The target is a DUF3562 domain-containing protein from Streptomyces.

Target sequence: MHGHKAPEETERDAVLTVAERLKAVYAGRCAPEEIDAAVATAYAALRDRPVRAFIPVLVERRVRRMLKGPAN

Starting antibody Fv, with heavy and light chains each numbered sequentially: VH: QVQLVQSGAEVKKPGSSVKVSCKASGGSFSVHAISWVRQAPGQGLEYLGWISPILGKTKYNEKFKGRVTITADKSTSTAYMELSSLRSEDTAVYYCARDDGGSGGFNGLIYWGQGTMVTVSS VL: DVVMTQSPLSLPVTLGQPASISCRSSQSLLLSNGKNLLYWFQQRPGQSPRRLIYKASNRDSGVPDRFSGSGSGTDFTLKISRVEAEDVGVYYCMQGLQWPYTFGQGTKLEIK

The two are predicted to dock like this:
Amino acid sequence: MHGHKAPEETERDAVLTVAERLKAVYAGRCAPEEIDAAVATAYAALRDRPVRAFIPVLVERRVRRMLKGPAN
Amino acid sequence: QVQLVQSGAEVKKPGSSVKVSCKASGGSFSVHAISWVRQAPGQGLEYLGWISPILGKTKYNEKFKGRVTITADKSTSTAYMELSSLRSEDTAVYYCARDDGGSGGFNGLIYWGQGTMVTVSS
Amino acid sequence: DVVMTQSPLSLPVTLGQPASISCRSSQSLLLSNGKNLLYWFQQRPGQSPRRLIYKASNRDSGVPDRFSGSGSGTDFTLKISRVEAEDVGVYYCMQGLQWPYTFGQGTKLEIK
Repeated sequence: MHGHKAPEETERDAVLTVAERLKAVYAGRCAPEEIDAAVATAYAALRDRPVRAFIPVLVERRVRRMLKGPAN
Repeated sequence: QVQLVQSGAEVKKPGSSVKVSCKASGGSFSVHAISWVRQAPGQGLEYLGWISPILGKTKYNEKFKGRVTITADKSTSTAYMELSSLRSEDTAVYYCARDDGGSGGFNGLIYWGQGTMVTVSS
Repeated sequence: DVVMTQSPLSLPVTLGQPASISCRSSQSLLLSNGKNLLYWFQQRPGQSPRRLIYKASNRDSGVPDRFSGSGSGTDFTLKISRVEAEDVGVYYCMQGLQWPYTFGQGTKLEIK
């Protein structure tokens, strides 16, 4: 237990890192809170996925799709 | 639909702390950020901070960063705001509010609690 | 912080007449995708705020069509085409572009 994070906490930290990278990528195009909201939605959609190893990659892919949708 | 119910009014002495609760119903609690906004008597609205329960992320207005703590309990669908080292200037109605999230971003504060009056007096 | 300035601060209006509230931000709220992160709220006496308009011009569900929002960049307007008794209250603009999000001072609408 000495300084080790729980697996869920480690996964969430990786998702937050994705969120920060996406904020840099979409700077000036999306407000940071729009990115956080999209990341939260994508992460929640993957809640019941039995294999968790690629969750951060899947979150990023899903968010990029959400943001590249029709022009609105 | 979505309903936010806050804890009752509080009277506090300077230097103490207050913790206000905000229980959400009628929707997915953890997906949406819960914000805290206050209104001093006869004054406008001031944003304190927010929490994303699923991301475990908080953000605080720098004016309050040292004194404000925002938490969430997913099992009870309840968010909390604690303000420490209370001063008379902290007398205000404290609101929780939630956005709808919607795909494509943040849309502002659409659902509001009823407010909690906190009075700080000696 | 982005400063939001409303005018007028007090707005007495005759029932049935139009009302207009101005909100100016200290920096542009316009994103490169054409959206303005500007929001309007109504607070009736003794009640919590209620959102009326999001992203400058989009009326929320259940908000009467006599309310409209317009403007872009730094200058925004909330209009009420015909004021009704239930419109009494304080109106706030808020910017959602830069943390901390900030509100205007409020405009108190009263029936004369």

All structures and binding effects described here, however plausible, are computed rather than measured.

Is heavy L55Y a help, a hindrance, or neither for binding the target? A large hindrance, by prediction. The leucine, in CDR-H2, rests against L16 and A40, a nonpolar patch on the target's helices. With tyrosine there, the antibody cannot be placed reliably on the target, so there are no new contacts to interpret. A rigid ring with a polar tip may simply fit this patch poorly, and the starting design remains the working design.

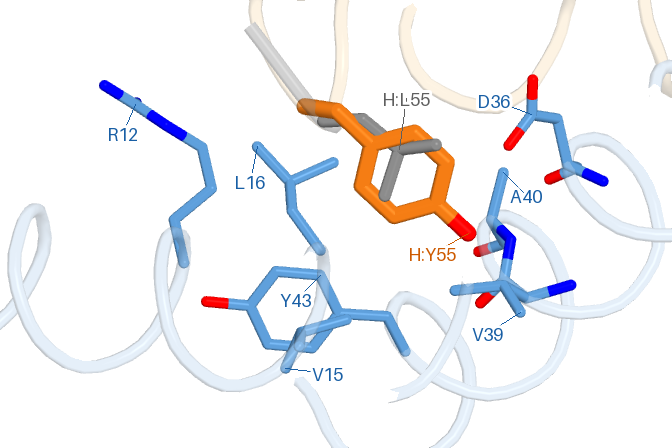
Heavy L55Y is laid onto the earlier pose near target L16, A40 and Y43, with the old side chain gray, the new one orange and target residues blue. Each close-up shows one of several predicted models, with close polar atoms joined by dashes; the text follows the consensus of the predictions, so the two can differ.

Where does light L37M land relative to the working design? Above it, in the predictions. The CDR-L1 leucine only grazes target A31 and E34, whereas methionine settles against E34. Its longer, unbranched side chain probably reaches across a gap that leucine leaves open. Elsewhere, heavy V31 gains contact with target A44. This mutant becomes the working design.

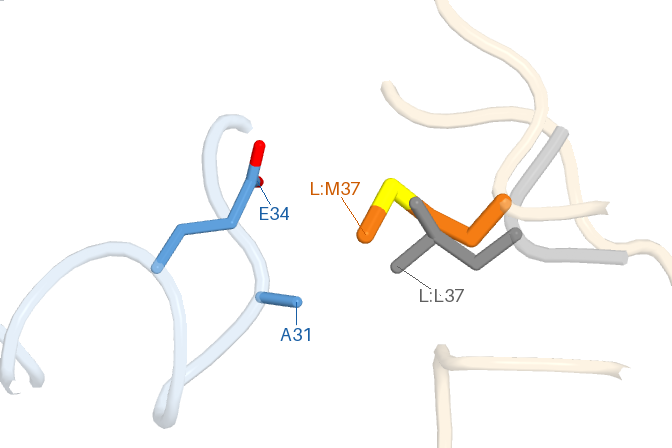
Light L37M is shown beside target A31 and E34.

Is heavy F106Y predicted to strengthen or weaken binding? To weaken it. In the working design, this CDR-H3 phenylalanine lies against target E34. Tyrosine lies against E33, D36 and A37 instead, while light M37 picks up target A31. Touching more residues need not be a gain: the added hydroxyl may have to shed water without finding a hydrogen bond in return. Phenylalanine stays.

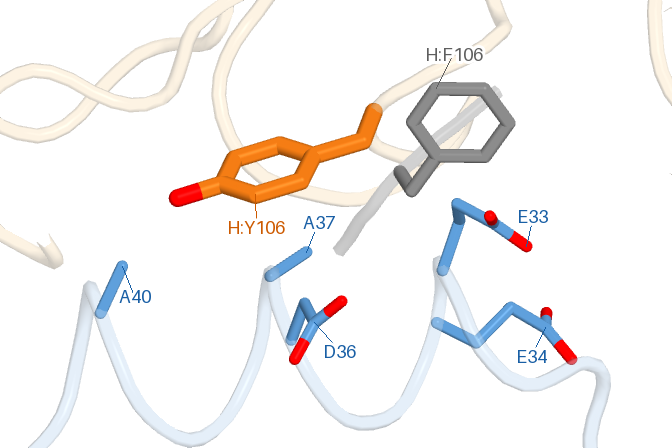
Heavy F106Y is shown with target E33, E34, D36 and A37.

Would light S32Y outcompete the working design for the target? No, it is expected to lose. The CDR-L1 serine meets G28, in a target loop, through a backbone-to-backbone hydrogen bond and a further bond to the glycine's backbone. Tyrosine keeps the former but trades the latter for contact with G28 and R29. Light K35 gains a salt bridge to target E34, yet the small, well-placed serine seems to be worth more, and it is retained.

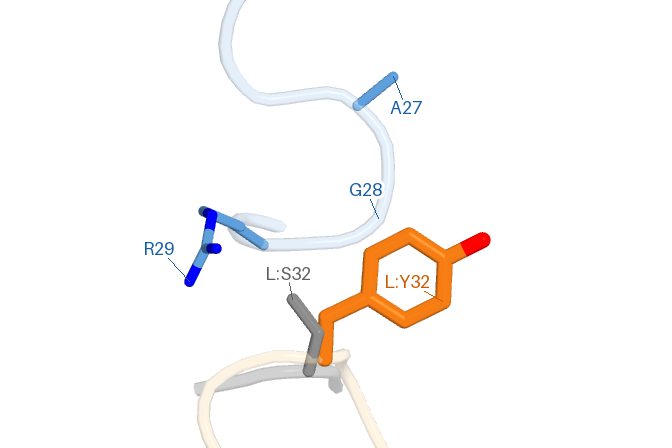
Light S32Y is shown next to target A27, G28 and R29.

Could light K55N give the antibody a tighter hold? No, the predicted hold is looser. The CDR-L2 lysine forms a salt bridge with target E34, while the shorter, neutral asparagine finds no lasting partner. Light K35 pairs with E34 instead, but apparently does not replace what is lost. The working design keeps its lysine.

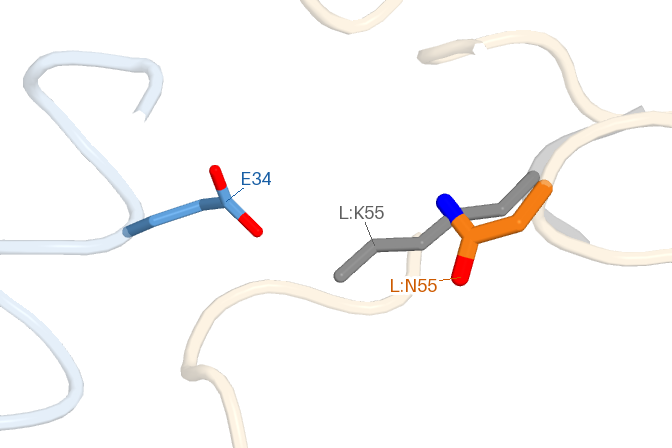
Light K55N is shown with target E34.

What is your verdict on heavy I54P + heavy G104N: help, hindrance or neither? A predicted hindrance. In CDR-H2, isoleucine covers target A40, Y43 and A44, but proline reaches only A40. In CDR-H3, glycine brushes target E34, and asparagine makes no consistent contact. Heavy L55 gains target V15 and Y43, and light M37 gains A31. The isoleucine's lost coverage is a likely cost, though the two mutations cannot be judged separately. Neither is kept.

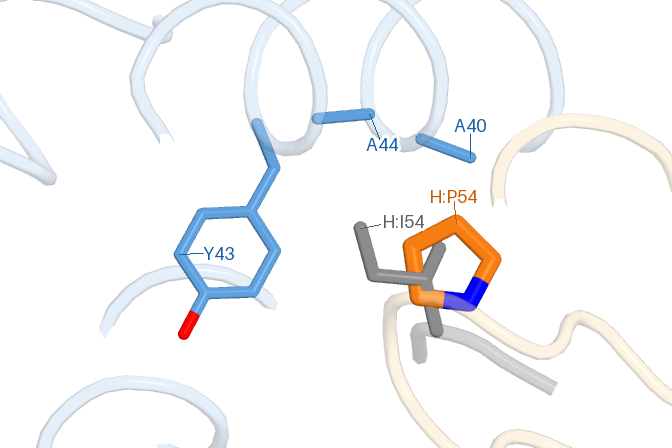
Heavy I54P is shown against target A40, Y43 and A44.

Where does light S32N + light N33E fall beside the working design? Below it, as computed. Asparagine at light 32 keeps the backbone-to-backbone bond with target G28 and leans on that residue, but loses serine's additional hydrogen bond. Glutamate at light 33 still touches target R29, exchanging a bond to its backbone for a salt bridge.

Elsewhere, light K35 bonds to that backbone, light L31 meets target G28, and heavy F106 meets target A37. These gains do not rescue the pair, which suggests that the original hydrogen bonds suit this loop better than a new charge pairing. Both mutations are dropped.

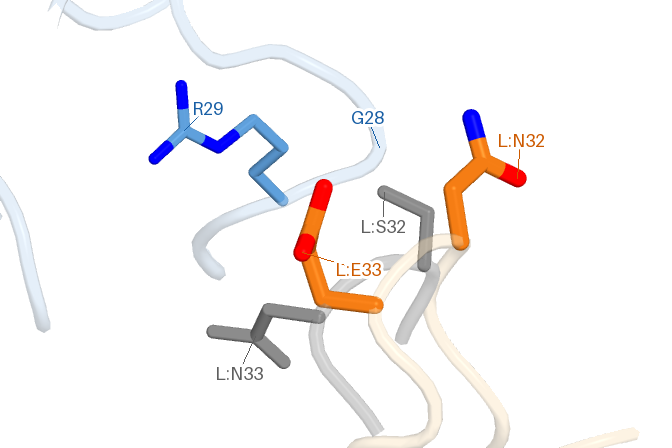
Light S32N + light N33E is shown beside target G28 and R29.

Should heavy L55W strengthen or weaken binding? It is predicted to weaken it. Tryptophan keeps leucine's contacts with target L16 and A40 and adds R12, V15 and Y43, while heavy F106 gains A37. However, heavy I54 loses target Y43 and A44, and heavy K57 loses its salt bridge to target E20. The large ring appears to make room at its neighbors' expense. As with tyrosine, an aromatic side chain does worse here than leucine, which stays.

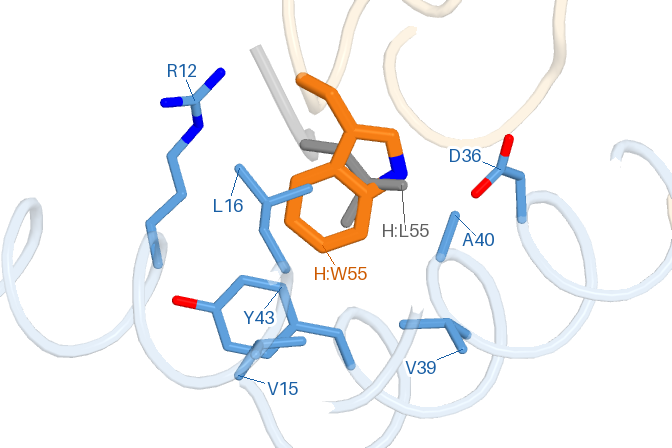
Heavy L55W is shown among target R12, V15, L16, A40 and Y43.

Would heavy K59D beat the working design to the target? No, it is expected to lose by a wide margin. This CDR-H2 lysine forms a salt bridge with target E33. The aspartate mutant yields no dependable arrangement of the complex, so its contacts are unknown. A reasonable inference is that a negative charge is repelled by the target's acidic stretch of E33, E34 and D36. The mutation is discarded.

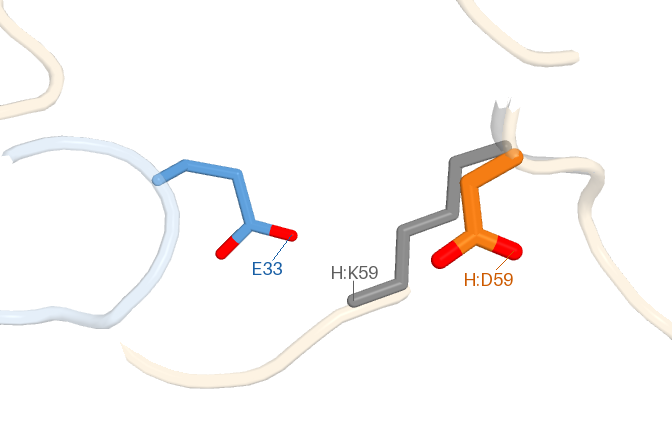
Heavy K59D is laid onto the earlier pose near target E33.

Could light N33Q tighten the hold on the target? No, the modelled hold loosens. Asparagine touches target R29 and hydrogen-bonds to its backbone, while glutamine has no stable contact. Both carry an amide, so the extra carbon probably moves it out of position. Light L31 gains target A31 and light K35 pairs with E34, but heavy K57 no longer rests against target D36. Asparagine is retained.

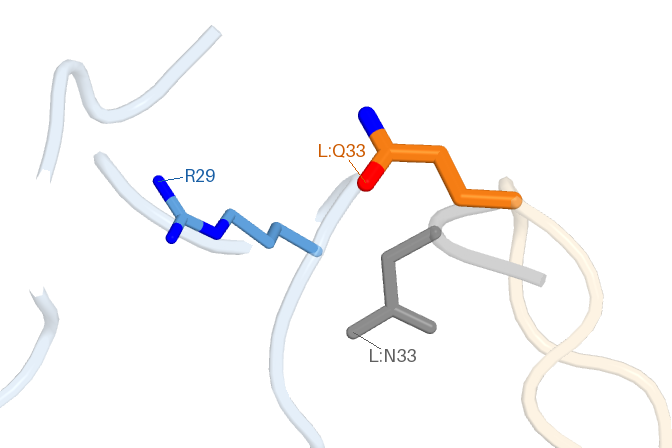
Light N33Q is shown near target R29, with the old binder laid onto the new pose.

Does heavy F106Y + light L97M help, hinder or do neither? It hinders predicted binding. The tyrosine again leaves target E34, this time for E33, D36, A37 and A40. In CDR-L3, leucine skims target A31 and P32, and methionine skims only P32. Light K35 pairs with target E34 and light M37 reaches A31, but heavy V31 loses A44, and heavy W50 and K59 lose their contacts with E33. Since the tyrosine is unfavorable alone, it may account for this result too. Neither mutation is carried forward.

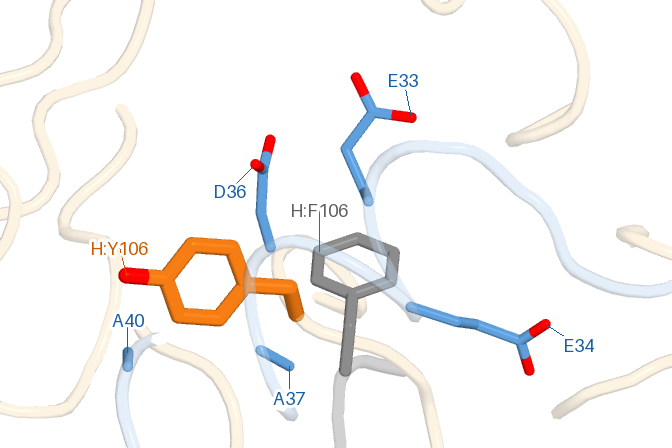
Heavy F106Y is shown with target E33, E34, D36, A37 and A40.

Where does light W99S stand against the working design? Above it, by prediction. At this CDR-L3 position, both tryptophan and serine make only glancing contact with target E33. Heavy F106 gains target A37, and heavy K59 loses its salt bridge to E33, so that bridge appears dispensable. The contacts do not clearly explain the improvement, although removing a bulky, little-used ring may let nearby loops settle. Serine joins light M37 in the working design.

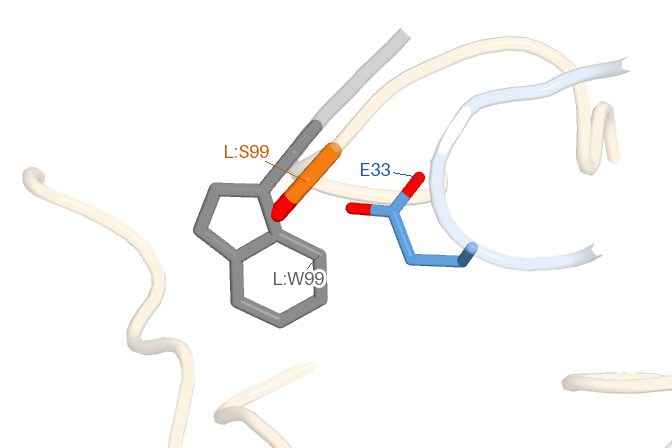
Light W99S is shown beside target E33.

Is heavy S30D expected to strengthen or weaken binding? Neither, as predicted binding stays about the same. The CDR-H1 serine has no regular partner, while aspartate forms a salt bridge with target R47. Heavy K59 also regains its bridge to target E33, but heavy L55 loses contact with D36 and heavy F106 with A37. The gains and losses may cancel, and a salt bridge open to water often contributes little. The working design is unchanged.

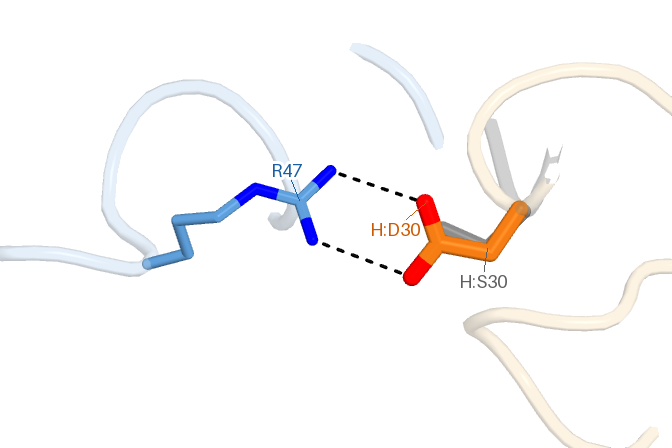
Heavy S30D is shown with target R47.

Would heavy S52I + heavy G101S outcompete the working design? Yes, the prediction is that it would. In CDR-H2, serine 52 only brushes target A40, whereas isoleucine sits against D36. Position 101, in CDR-H3, has no sustained target contact as either glycine or serine. Heavy F106 gains target E34, while heavy L55 loses its contact with D36 and heavy K57 its salt bridge to it. Isoleucine may fill spare room beside the helix, or the new serine may stiffen its loop, but neither can be credited alone. Both are kept.

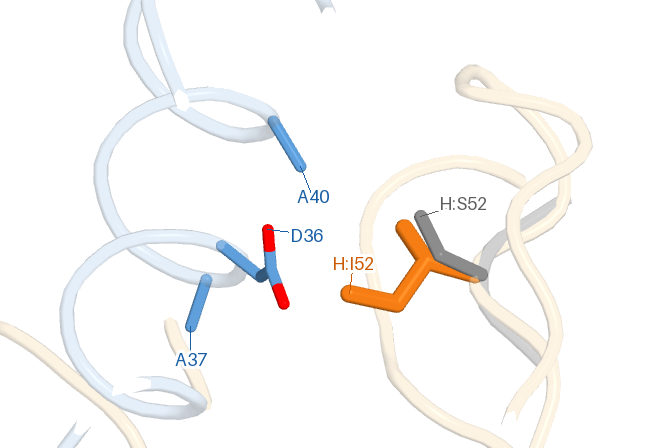
Heavy S52I is shown near target D36, A37 and A40.

Could heavy G104T give a tighter hold? No, the computed hold stays similar. The CDR-H3 glycine now makes no persistent contact, and threonine reaches target M66. That contact lies outside the main site and may be too minor to matter, or may be offset by the loss of glycine's flexibility. Glycine stays.

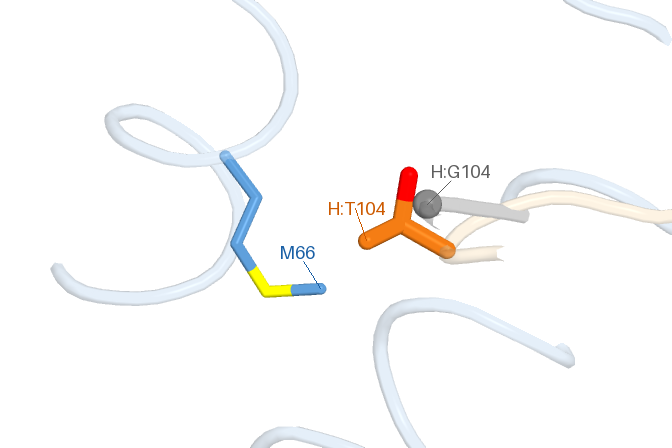
Heavy G104T is shown beside target M66.

The best design overall carries heavy S52I + heavy G101S + light L37M + light W99S. It is predicted to bind far better than the starting antibody, and its interface is modelled with confidence.

Final sequence: VH: QVQLVQSGAEVKKPGSSVKVSCKASGGSFSVHAISWVRQAPGQGLEYLGWIIPILGKTKYNEKFKGRVTITADKSTSTAYMELSSLRSEDTAVYYCARDDSGSGGFNGLIYWGQGTMVTVSS VL: DVVMTQSPLSLPVTLGQPASISCRSSQSLLLSNGKNMLYWFQQRPGQSPRRLIYKASNRDSGVPDRFSGSGSGTDFTLKISRVEAEDVGVYYCMQGLQSPYTFGQGTKLEIK

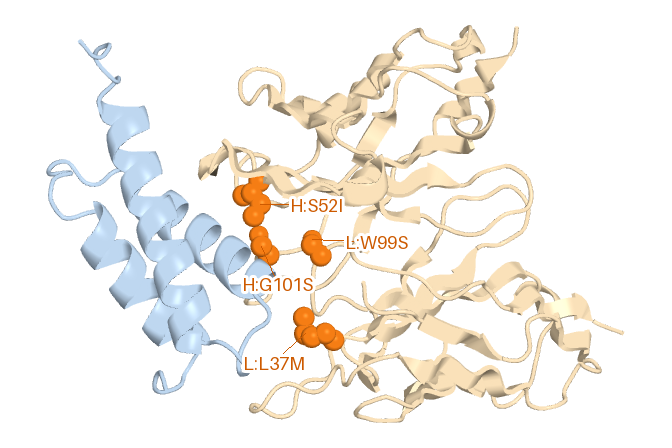
The final complex is shown with the target pale blue, the binder pale orange and the side chains that differ from the start as orange spheres.

What, then, does this target want from a binder? On its helical patch of L16, A40, Y43 and A44, the predictions favor medium-sized aliphatic side chains, supplied by heavy I54 and L55. Beside them, heavy I52, introduced together with heavy S101, meets target D36, and heavy K57 pairs with target E20.

Around target E33 and E34, they favor aromatic contact from heavy W50, heavy F106 and light Y101, a flexible methionine at light 37, and a positive charge at light 55. A small serine is preferred to tryptophan at light 99, and it hydrogen-bonds to E33 in the final complex. Along the target loop from G28 to C30, light L31 provides nonpolar contact, while the short, polar light S32 and N33 bond to the backbone.

The predictions argue most strongly against tyrosine at heavy 55 and aspartate at heavy 59. They also disfavor tryptophan at heavy 55, a hydroxyl on the ring at heavy 106, removal of the charge at light 55, and longer side chains at light 32 or 33. On this surface, a mutation that adds contacts is best judged alongside the contacts it displaces.